Interviewer: The target is a putative Xre family DNA-binding protein from Mycobacteriales, and the site is a patch of helices and loops rich in arginine.

The target's sequence is: MSSDESQRFGPESMSRSVLRGFDPARFETARTEKGLSRSDLARMAKIKTVETIRRWEKGLAAPQIDVLGRAITCLGVAPDSVILTEPAERYLSDWRHLTLQTQPELAASAGLSTNLVAQLELGLGTLTDDRAERLATALGITSEEVRSSYERVRARPAGTPA

The starting minibinder, 94 residues long, is: GLAELKEKYKNKIISELSKIKDIKEMNKAFDKLMDDFYDEFAEIMGIEEEYYEGDDFMSIDPDYYSEEYKEAMKIMDELYALYDKLQAEVKASQ

The two are predicted to dock like this:
Amino acid sequence: MSSDESQRFGPESMSRSVLRGFDPARFETARTEKGLSRSDLARMAKIKTVETIRRWEKGLAAPQIDVLGRAITCLGVAPDSVILTEPAERYLSDWRHLTLQTQPELAASAGLSTNLVAQLELGLGTLTDDRAERLATALGITSEEVRSSYERVRARPAGTPA
Amino acid sequence: GLAELKEKYKNKIISELSKIKDIKEMNKAFDKLMDDFYDEFAEIMGIEEEYYEGDDFMSIDPDYYSEEYKEAMKIMDELYALYDKLQAEVKASQ
């Protein structure tokens, strides 16, 4: 019997989520088309080491949304040009990533606790009508899409990251 | 080893990139040189880069990396600084 279930609910899973759909080649193209070196972008986005950007562009790391969000903002491109998920397949967290918000930022915007947002993004907890409306407003989507995306993450295949 | 690799890439930056006048092309060429530097370093040290789910270099335990890896990162920082100077000179000439 695997002992990995505690890892899915540890502090790291609550404060950081898996960013799905990051496209290294599109990110690199956005940077180079803006005429920025990796060093330029790191300095502009307040990223501590150029190595972070190199690893993103080589596909050697999944970005965290707070750091990636600063870079995307500096590049001036639409988030969905470098974070590629199909709308009909999005989990709840995918919508948050497209707003470039961390879980605490979304929670504050929706008037919910960070823990509740983290639970809902894993398909846990209870998505009441009030919570769906709050998330919909904060994410800029319909409450129907919030509900659909929540149910989709609940029904995801075993081992599928959210 | 690393001292020779550093000098090799300093020379390539100066000789190959100073000929490029288009900043976008210069940046792409520099990206390639730094990717090549890392590939040669990794080959010399017999290491393989591992995928990490975190995106922040700082989120990885700093004691995980060998002293050689840390030295290569210092060399990369020096090469980035050299490139920043060359890029600024090209921008100023345009």
């Amino acid at each position: 019997m695997s002992s990995d279930e505690s890892q899915r609910f540890g502090p790291e899973s609550m404060s950081r989520s898996v960013l799905r759909g990051f496209d290294p080649a599109r990110f690199e193209t956005a940077r180079t088309e803006k005429g920025l070196s990796r060093s330029d972008l790191a300095r502009m986005a307040k990223i501590k080491t150029v190595e972070t950007i190199r690893r993103w562009e080589k596909g050697l790391a999944a970005p965290q949304i707070d750091v990636l969000g600063r870079a995307i903002t500096c590049l001036g491109v639409a988030p969905d040009s470098v974070i590629l998920t199909e709308p009909a397949e999005r989990y709840l967290s995918d919508w948050r990533h497209l707003t470039l918000q961390t879980q605490p930022e979304l929670a504050a915007s929706a008037g919910l606790s960070t823990n509740l947002v983290a639970q809902l993004e894993l398909g846990l907890g209870t998505l009441t009508d009030d919570r769906a409306e709050r998330l919909a407003t904060a994410l800029g989507i319909t409450s129907e899409e919030v509900r659909s995306s929540y149910e989709r993450v609940r029904a995801r295949p075993a081992g599928t990251p959210a | 080893g690393l001292a020779e690799l550093k000098e090799k890439y300093k020379n390539k930056i100066i000789s190959e990139l100073s000929k490029i006048k288009d900043i976008k092309e210069m940046n792409k060429a520099f990206d390639k040189l730094m990717d090549d530097f890392y590939d040669e370093f990794a080959e010399i040290m017999g290491i393989e880069e591992e995928y990490y789910e975190g995106d922040d270099f700082m989120s990885i335990d700093p004691d995980y990396y060998s002293e050689e890896y840390k030295e290569a990162m210092k060399i990369m920082d020096e090469l980035y600084a050299l490139y920043d100077k060359l890029q600024a000179e090209v921008k100023a000439s345009q």

How do they meet?

Designer: All structures and outcomes here are computed predictions, with no laboratory measurement behind them. The binder uses its second and third helices and the long loop between them. Its Asp31, Asp35 and Glu49 form salt bridges with basic target residues, while its Tyr52 pairs backbone to backbone with target Leu60 and Ala62.

Interviewer: What comes of aspartate in place of Gly54, tyrosine in place of Met76 and phenylalanine in place of Gln87 in the binder?

Designer: That design is far less likely to bind, by the model. Tyr76 gains contact with target Arg54, but Phe87 cannot keep glutamine's hydrogen bond to target Asp40, which may contribute. The start remains the parent sequence, on which the next changes are made.

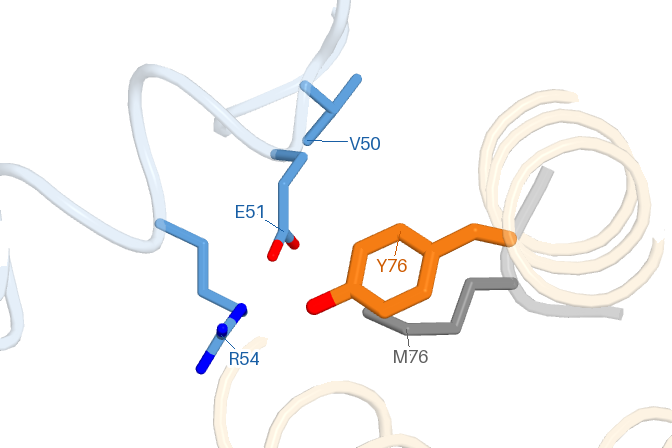
Tyrosine in place of Met76, with the old side chain gray, the new one orange, and target Val50, Glu51 and Arg54 blue. The close-ups each come from a single predicted structure, whose polar contacts are dashed; the description keeps to bonds found in a majority of the models.

Interviewer: And glutamate in place of Asp35, aspartate in place of Tyr38, valine in place of Gly54 and serine in place of Asp55?

Designer: They are expected to hurt badly. In the parent sequence, Asp35 bridges target Arg38 and Lys58, and Tyr38 rests against target Arg54. The variant has no reliable placement, so its contacts cannot be read.

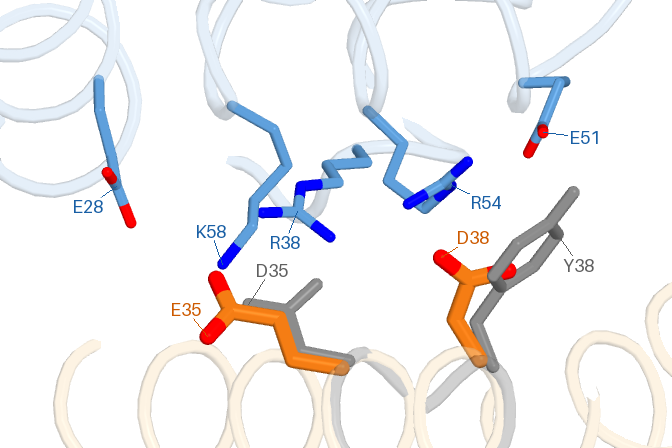
Glutamate in place of Asp35 and aspartate in place of Tyr38, overlaid on the earlier pose, with target Arg38, Arg54 and Lys58.

Interviewer: What about serine in place of Asp35, asparagine in place of Asp55 and isoleucine in place of Phe57?

Designer: Binding becomes much less likely, by the model, and no trustworthy arrangement emerges. Removing two negative charges plausibly suits this basic site poorly, though no change is isolated.

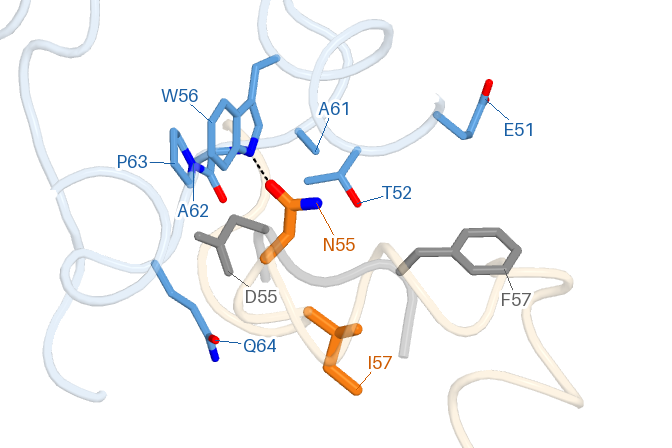
Asparagine in place of Asp55 and isoleucine in place of Phe57, with target Glu51, Trp56 and Gln64.

Interviewer: How about leucine in place of Asn27, aspartate in place of Met58 and leucine in place of Asp77?

Designer: These are expected to help. Asn27 hydrogen-bonds to the backbone of target Gly35, whereas Leu27 lies across target Thr32, Gly35, Leu36 and Ser37. Asp58 hydrogen-bonds with target Lys48 and Thr52, where methionine has no stable contact. Leu77 stays off the target, and binder Asp84 loses its salt bridge to target Arg43. Either new foothold could explain the gain, and this becomes the parent sequence.

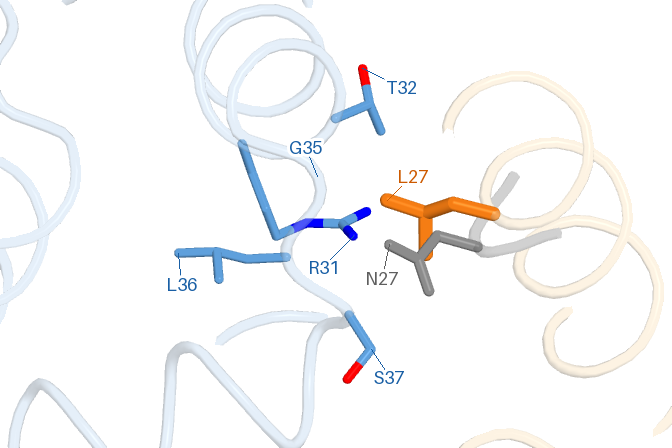
Leucine in place of Asn27, with target Thr32, Gly35, Leu36 and Ser37.

Interviewer: What of tyrosine in place of Glu50, leucine in place of Asp55 and alanine in place of Tyr69?

Designer: By the model, that design is far less likely to bind. Position 50 loses its backbone hydrogen bond to target Arg55, and Ala69 lacks the hydroxyl that bonds target Glu51. The binder shifts, and its Glu49 loses salt bridges to target Arg54 and Arg55.

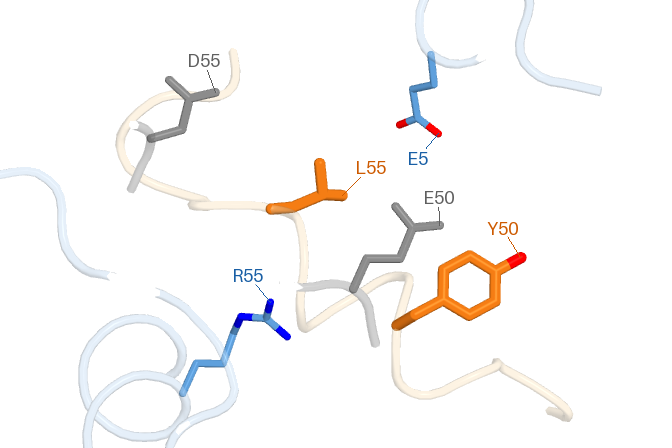
Leucine in place of Asp55 and tyrosine in place of Glu50, with the old binder overlaid, near target Glu5 and Arg55.

Interviewer: And isoleucine in place of Leu27, with phenylalanine in place of both Tyr38 and Tyr69?

Designer: The set is expected to hurt. Ile27 keeps target Thr32 and Leu36 but misses Gly35 and Ser37, perhaps because it branches nearer the backbone. Phe38 still meets target Arg54, while Phe69 cannot hydrogen-bond to target Glu51.

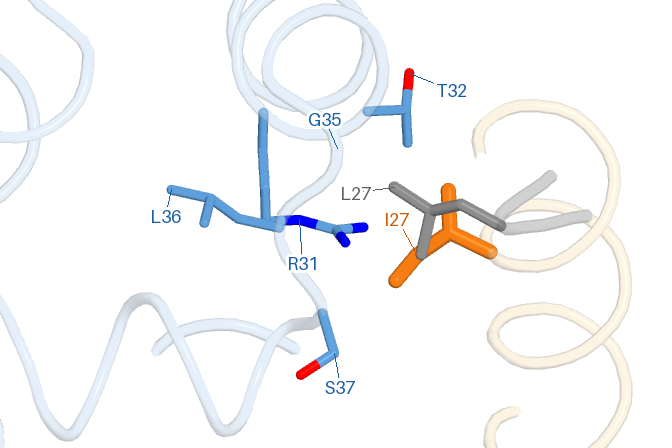
Isoleucine in place of Leu27, with target Thr32, Gly35, Leu36 and Ser37.

Interviewer: What about leucine in place of Lys24, glycine in place of Glu50, asparagine in place of Gly54 and glutamate in place of Pro62?

Designer: This design is more likely to bind, by the model. Leu24 trades lysine's salt bridge with target Glu33 for packing against target Thr32. Gly50 and Asn54 only graze the target, and Glu62 has no lasting contact. The binder resettles: its Tyr51 gains a hydrogen bond to the backbone of target Ala62, and its Tyr52 meets target Ala61, although its Tyr69 loses the bond to target Glu51. Glycine's flexibility may let the loop sit better. All four changes enter the parent sequence.

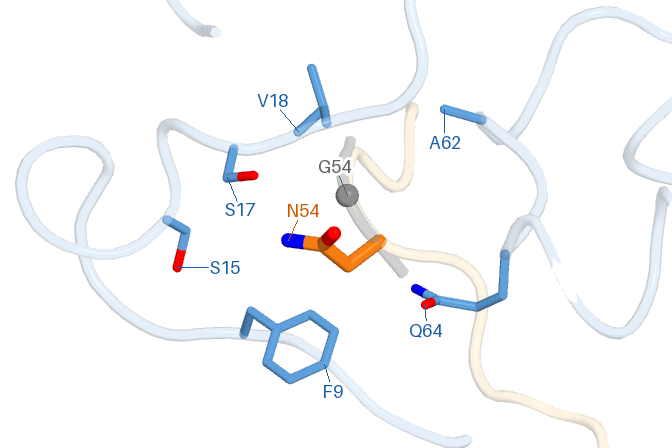
Asparagine in place of Gly54, with target Ser17, Val18, Ala62 and Gln64.

Interviewer: Then leucine in place of Met45, leucine in place of Glu53 and isoleucine in place of Tyr69?

Designer: They are expected to hurt greatly. The old residues have little or no target contact. Leu53 now leans on target Leu60, but the binder moves and its Tyr51 leaves target Gly59, Leu60 and Ala61. The new leucine may compete for that surface.

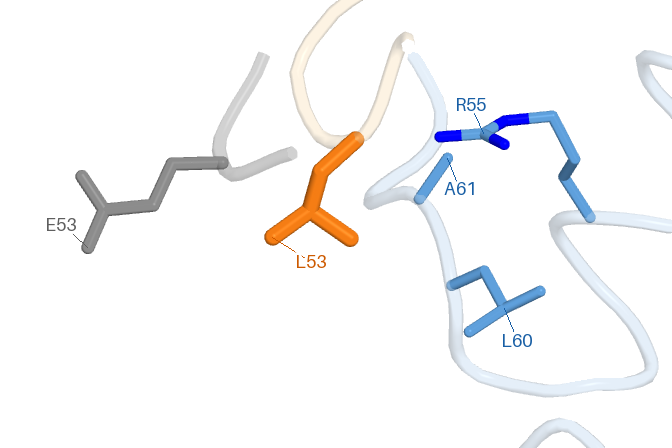
Leucine in place of Glu53, with the old binder overlaid, near target Arg55, Leu60 and Ala61.

Interviewer: How do aspartate in place of Leu27, tyrosine in place of Phe57 and glutamate in place of Tyr64 fare?

Designer: The model makes binding far less likely. Asp27 gives up most of leucine's packing and sits near target Asp40, where like charges probably repel. Position 57 also loses target Arg55, and position 64 loses target Gln7.

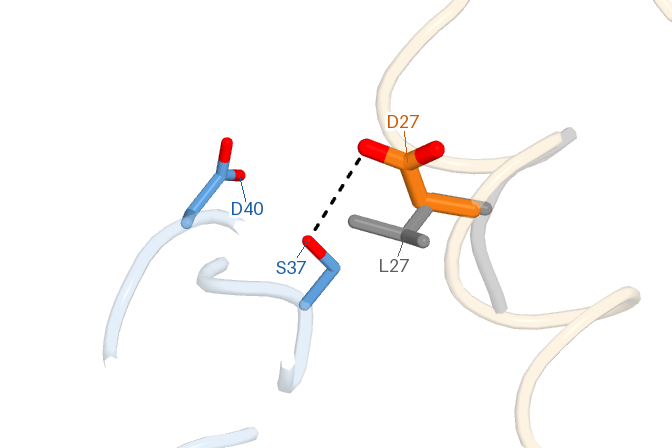
Aspartate in place of Leu27, with the old binder overlaid, near target Ser37 and Asp40.

Interviewer: And valine in place of Ile47, tyrosine in place of Asn54 and glutamate in place of Ala88?

Designer: That combination is expected to hurt. The larger Tyr54 reaches target Arg16 and Gln64, while the other two stay off the interface. However, binder Tyr51 loses its bond to target Ala62, and binder Tyr52 leaves target Ala61, so the bulk may unseat the loop.

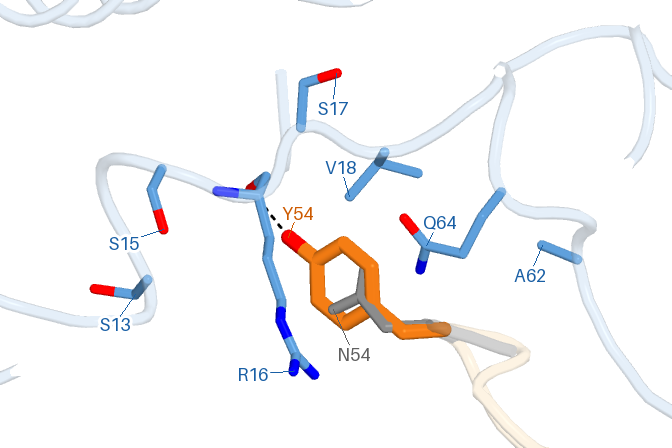
Tyrosine in place of Asn54, with target Arg16, Ala62 and Gln64.

Interviewer: What about tryptophan in place of Phe57, leucine in place of Tyr65 and tyrosine in place of Ser66?

Designer: The result is less likely to bind, by the model. Trp57 keeps target Arg55 and adds target Glu51 and Thr52, but Tyr66 forfeits serine's hydrogen bond to target Asp4. Binder Tyr51 and Asp55 lose their bonds to target Ala62, which may outweigh the broader packing.

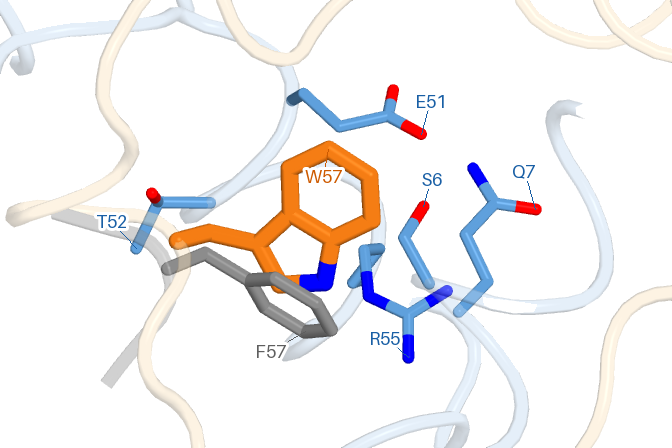
Tryptophan in place of Phe57, with target Glu51, Thr52 and Arg55.

Interviewer: Suppose it has phenylalanine in place of Tyr52, glutamine in place of Glu53, leucine in place of Tyr69 and histidine in place of Tyr80?

Designer: Those are expected to hurt severely. The binder shifts, and position 52 loses its backbone pairing with target Leu60 and Ala62, bonding to target Arg55 instead. Tyr80 covers target Ser37, Arg38, Ser39 and Val50, of which the smaller histidine keeps only Ser39.

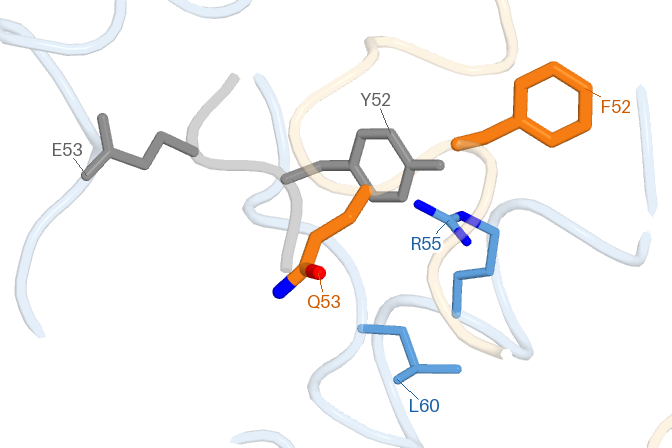
Phenylalanine in place of Tyr52 and glutamine in place of Glu53, with the old binder overlaid, near target Arg55 and Leu60.

Interviewer: And lysine in place of Tyr38, serine in place of Asn54 and lysine in place of Ser66?

Designer: Binding is much less likely, by the model. Lys38 forms a salt bridge with target Glu51, but puts a positive charge beside target Arg54, whereas neutral tyrosine lies against both. Lys66 loses the bond to target Asp4, and binder Asp55 comes unpaired from target Ala62.

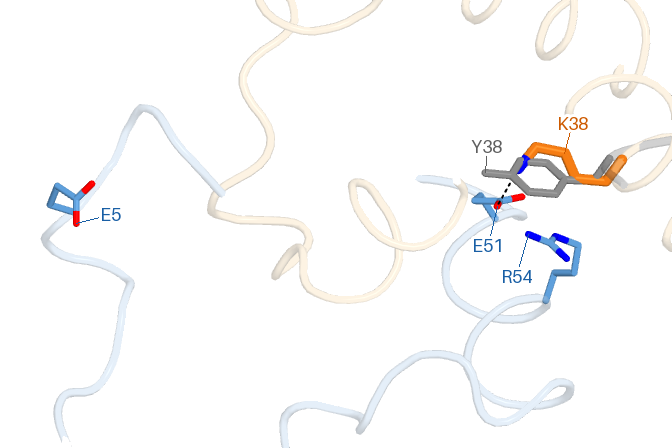
Lysine in place of Tyr38, with target Glu5, Glu51 and Arg54.

Interviewer: What of valine in place of Ile47, asparagine in place of Asp56, tyrosine in place of Met76 and glutamate in place of Ala81?

Designer: Together they are expected to hurt a great deal. Position 76 moves from target Glu51 to Val50 as the binder shifts, and binder Glu49 loses its bridge to target Arg54, though other acids pick that arginine up. Both designs with Tyr76 fare poorly, which suggests, without proving, that the ring fits badly.

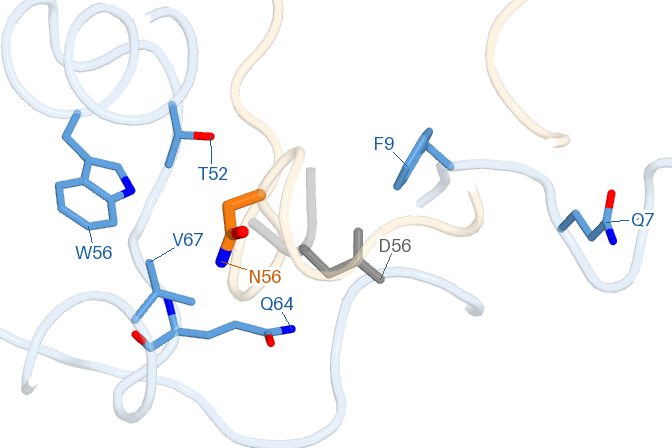
Asparagine in place of Asp56, with target Trp56, Gln64 and Val67.

Interviewer: How about alanine in place of Glu49, valine in place of Tyr51 and leucine in place of Tyr80?

Designer: By the model, this one is far less likely to bind. It has no dependable pose, so the cause is an inference: the changes remove an acid paired with target Arg54 and two rings that each cover several target residues.

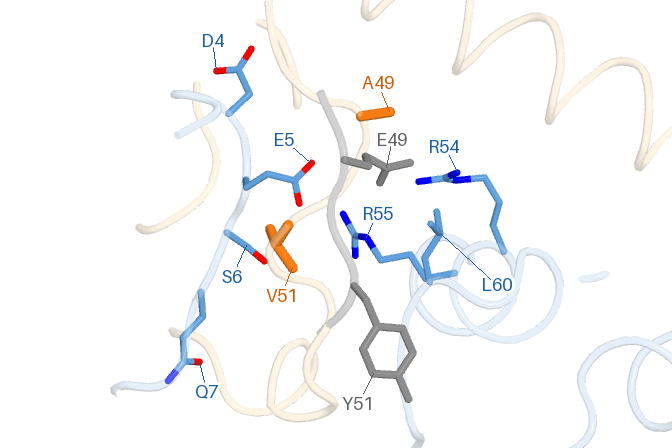
Valine in place of Tyr51 and alanine in place of Glu49, overlaid on the earlier pose, with target Arg54, Arg55 and Leu60.

Interviewer: Then glutamate in place of both Asp35 and Asp55, with asparagine in place of Glu49?

Designer: These changes are expected to hurt heavily. Glu35 still forms salt bridges, now with target Arg38 and Arg54, but neutral Asn49 only brushes that Arg54. Glu55 loses aspartate's hydrogen bond to target Trp56 and its backbone pairing with target Ala62, so length may matter there even when charge is kept.

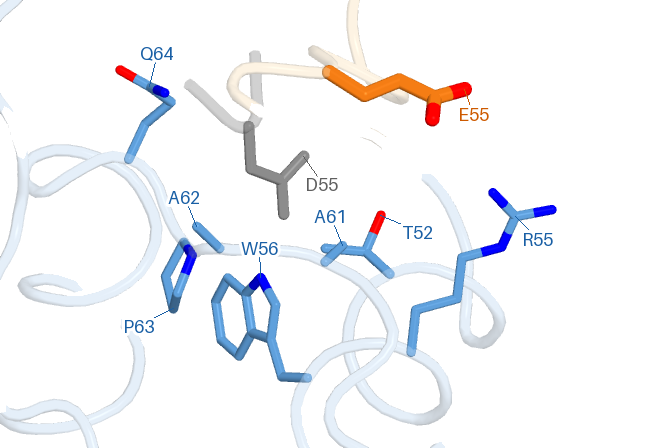
Glutamate in place of Asp55, with target Trp56, Ala61 and Ala62.

Interviewer: And threonine in place of Glu48, asparagine in place of Tyr69 and lysine in place of Met73?

Designer: The design is less likely to bind, by the model. Lys73 gives up methionine's packing against target Glu51, and the other two new residues make no stable contact. The shifted loop gains contacts with target Gln64, but binder Tyr51 and Asp55 again lose their bonds to target Ala62.

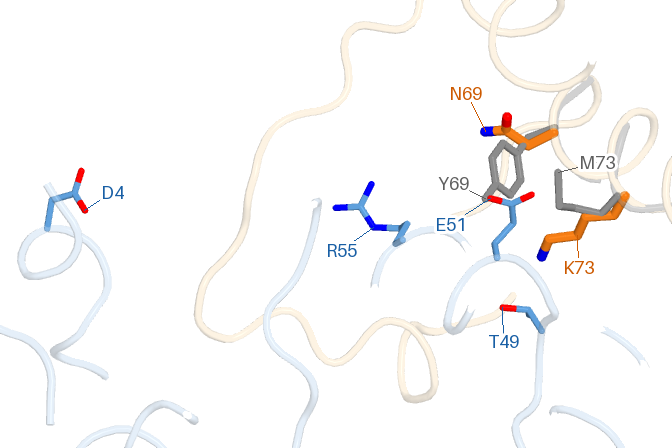
Asparagine in place of Tyr69 and lysine in place of Met73, with target Thr49, Glu51 and Arg55.

Interviewer: Which design comes out best overall?

Designer: The standing parent sequence, which carries Leu27, Asp58 and Leu77, followed by Leu24, Gly50, Asn54 and Glu62. By the model, it is far more likely to bind than the start, and its interface is predicted with confidence.

Its sequence is: GLAELKEKYKNKIISELSKIKDILEMLKAFDKLMDDFYDEFAEIMGIEEGYYENDDFDSIDEDYYSEEYKEAMKIMLELYALYDKLQAEVKASQ

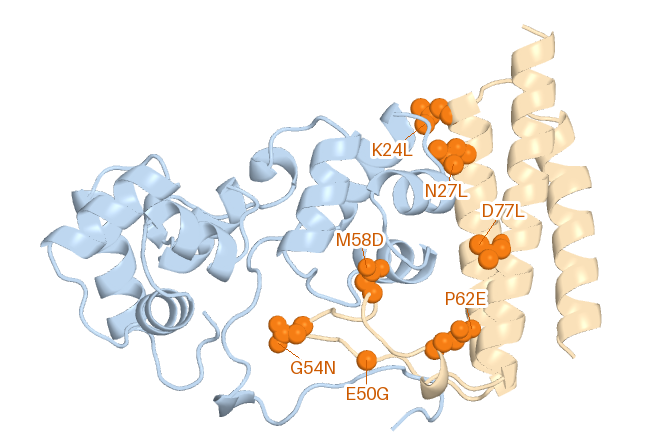
The whole final complex, with the target pale blue, the binder pale orange and side chains that differ from the start as orange spheres.

Interviewer: So what does this target want from a binder?

Designer: Since the changes come in groups, individual preferences are inferred. The predictions favor acids facing the target's basic residues: binder Asp31 at target Arg31, Asp35 at target Arg38 and Lys58, Glu49 at target Arg54, and Asp58 at target Arg70. They favor leucines at binder positions 24 and 27 near target Thr32, tyrosines at 38 and 80 for broad packing, and methionines at 73 and 76 against target Glu51.

In the binder's loop, they favor Tyr51, Tyr52 and the short Asp55 hydrogen-bonded along target Leu60 to Ala62, with Phe57 against target Arg55. They disfavor a negative charge at binder position 27, a positive one at 38, and bulkier loop residues that gain contacts while the bonds to target Ala62 give way.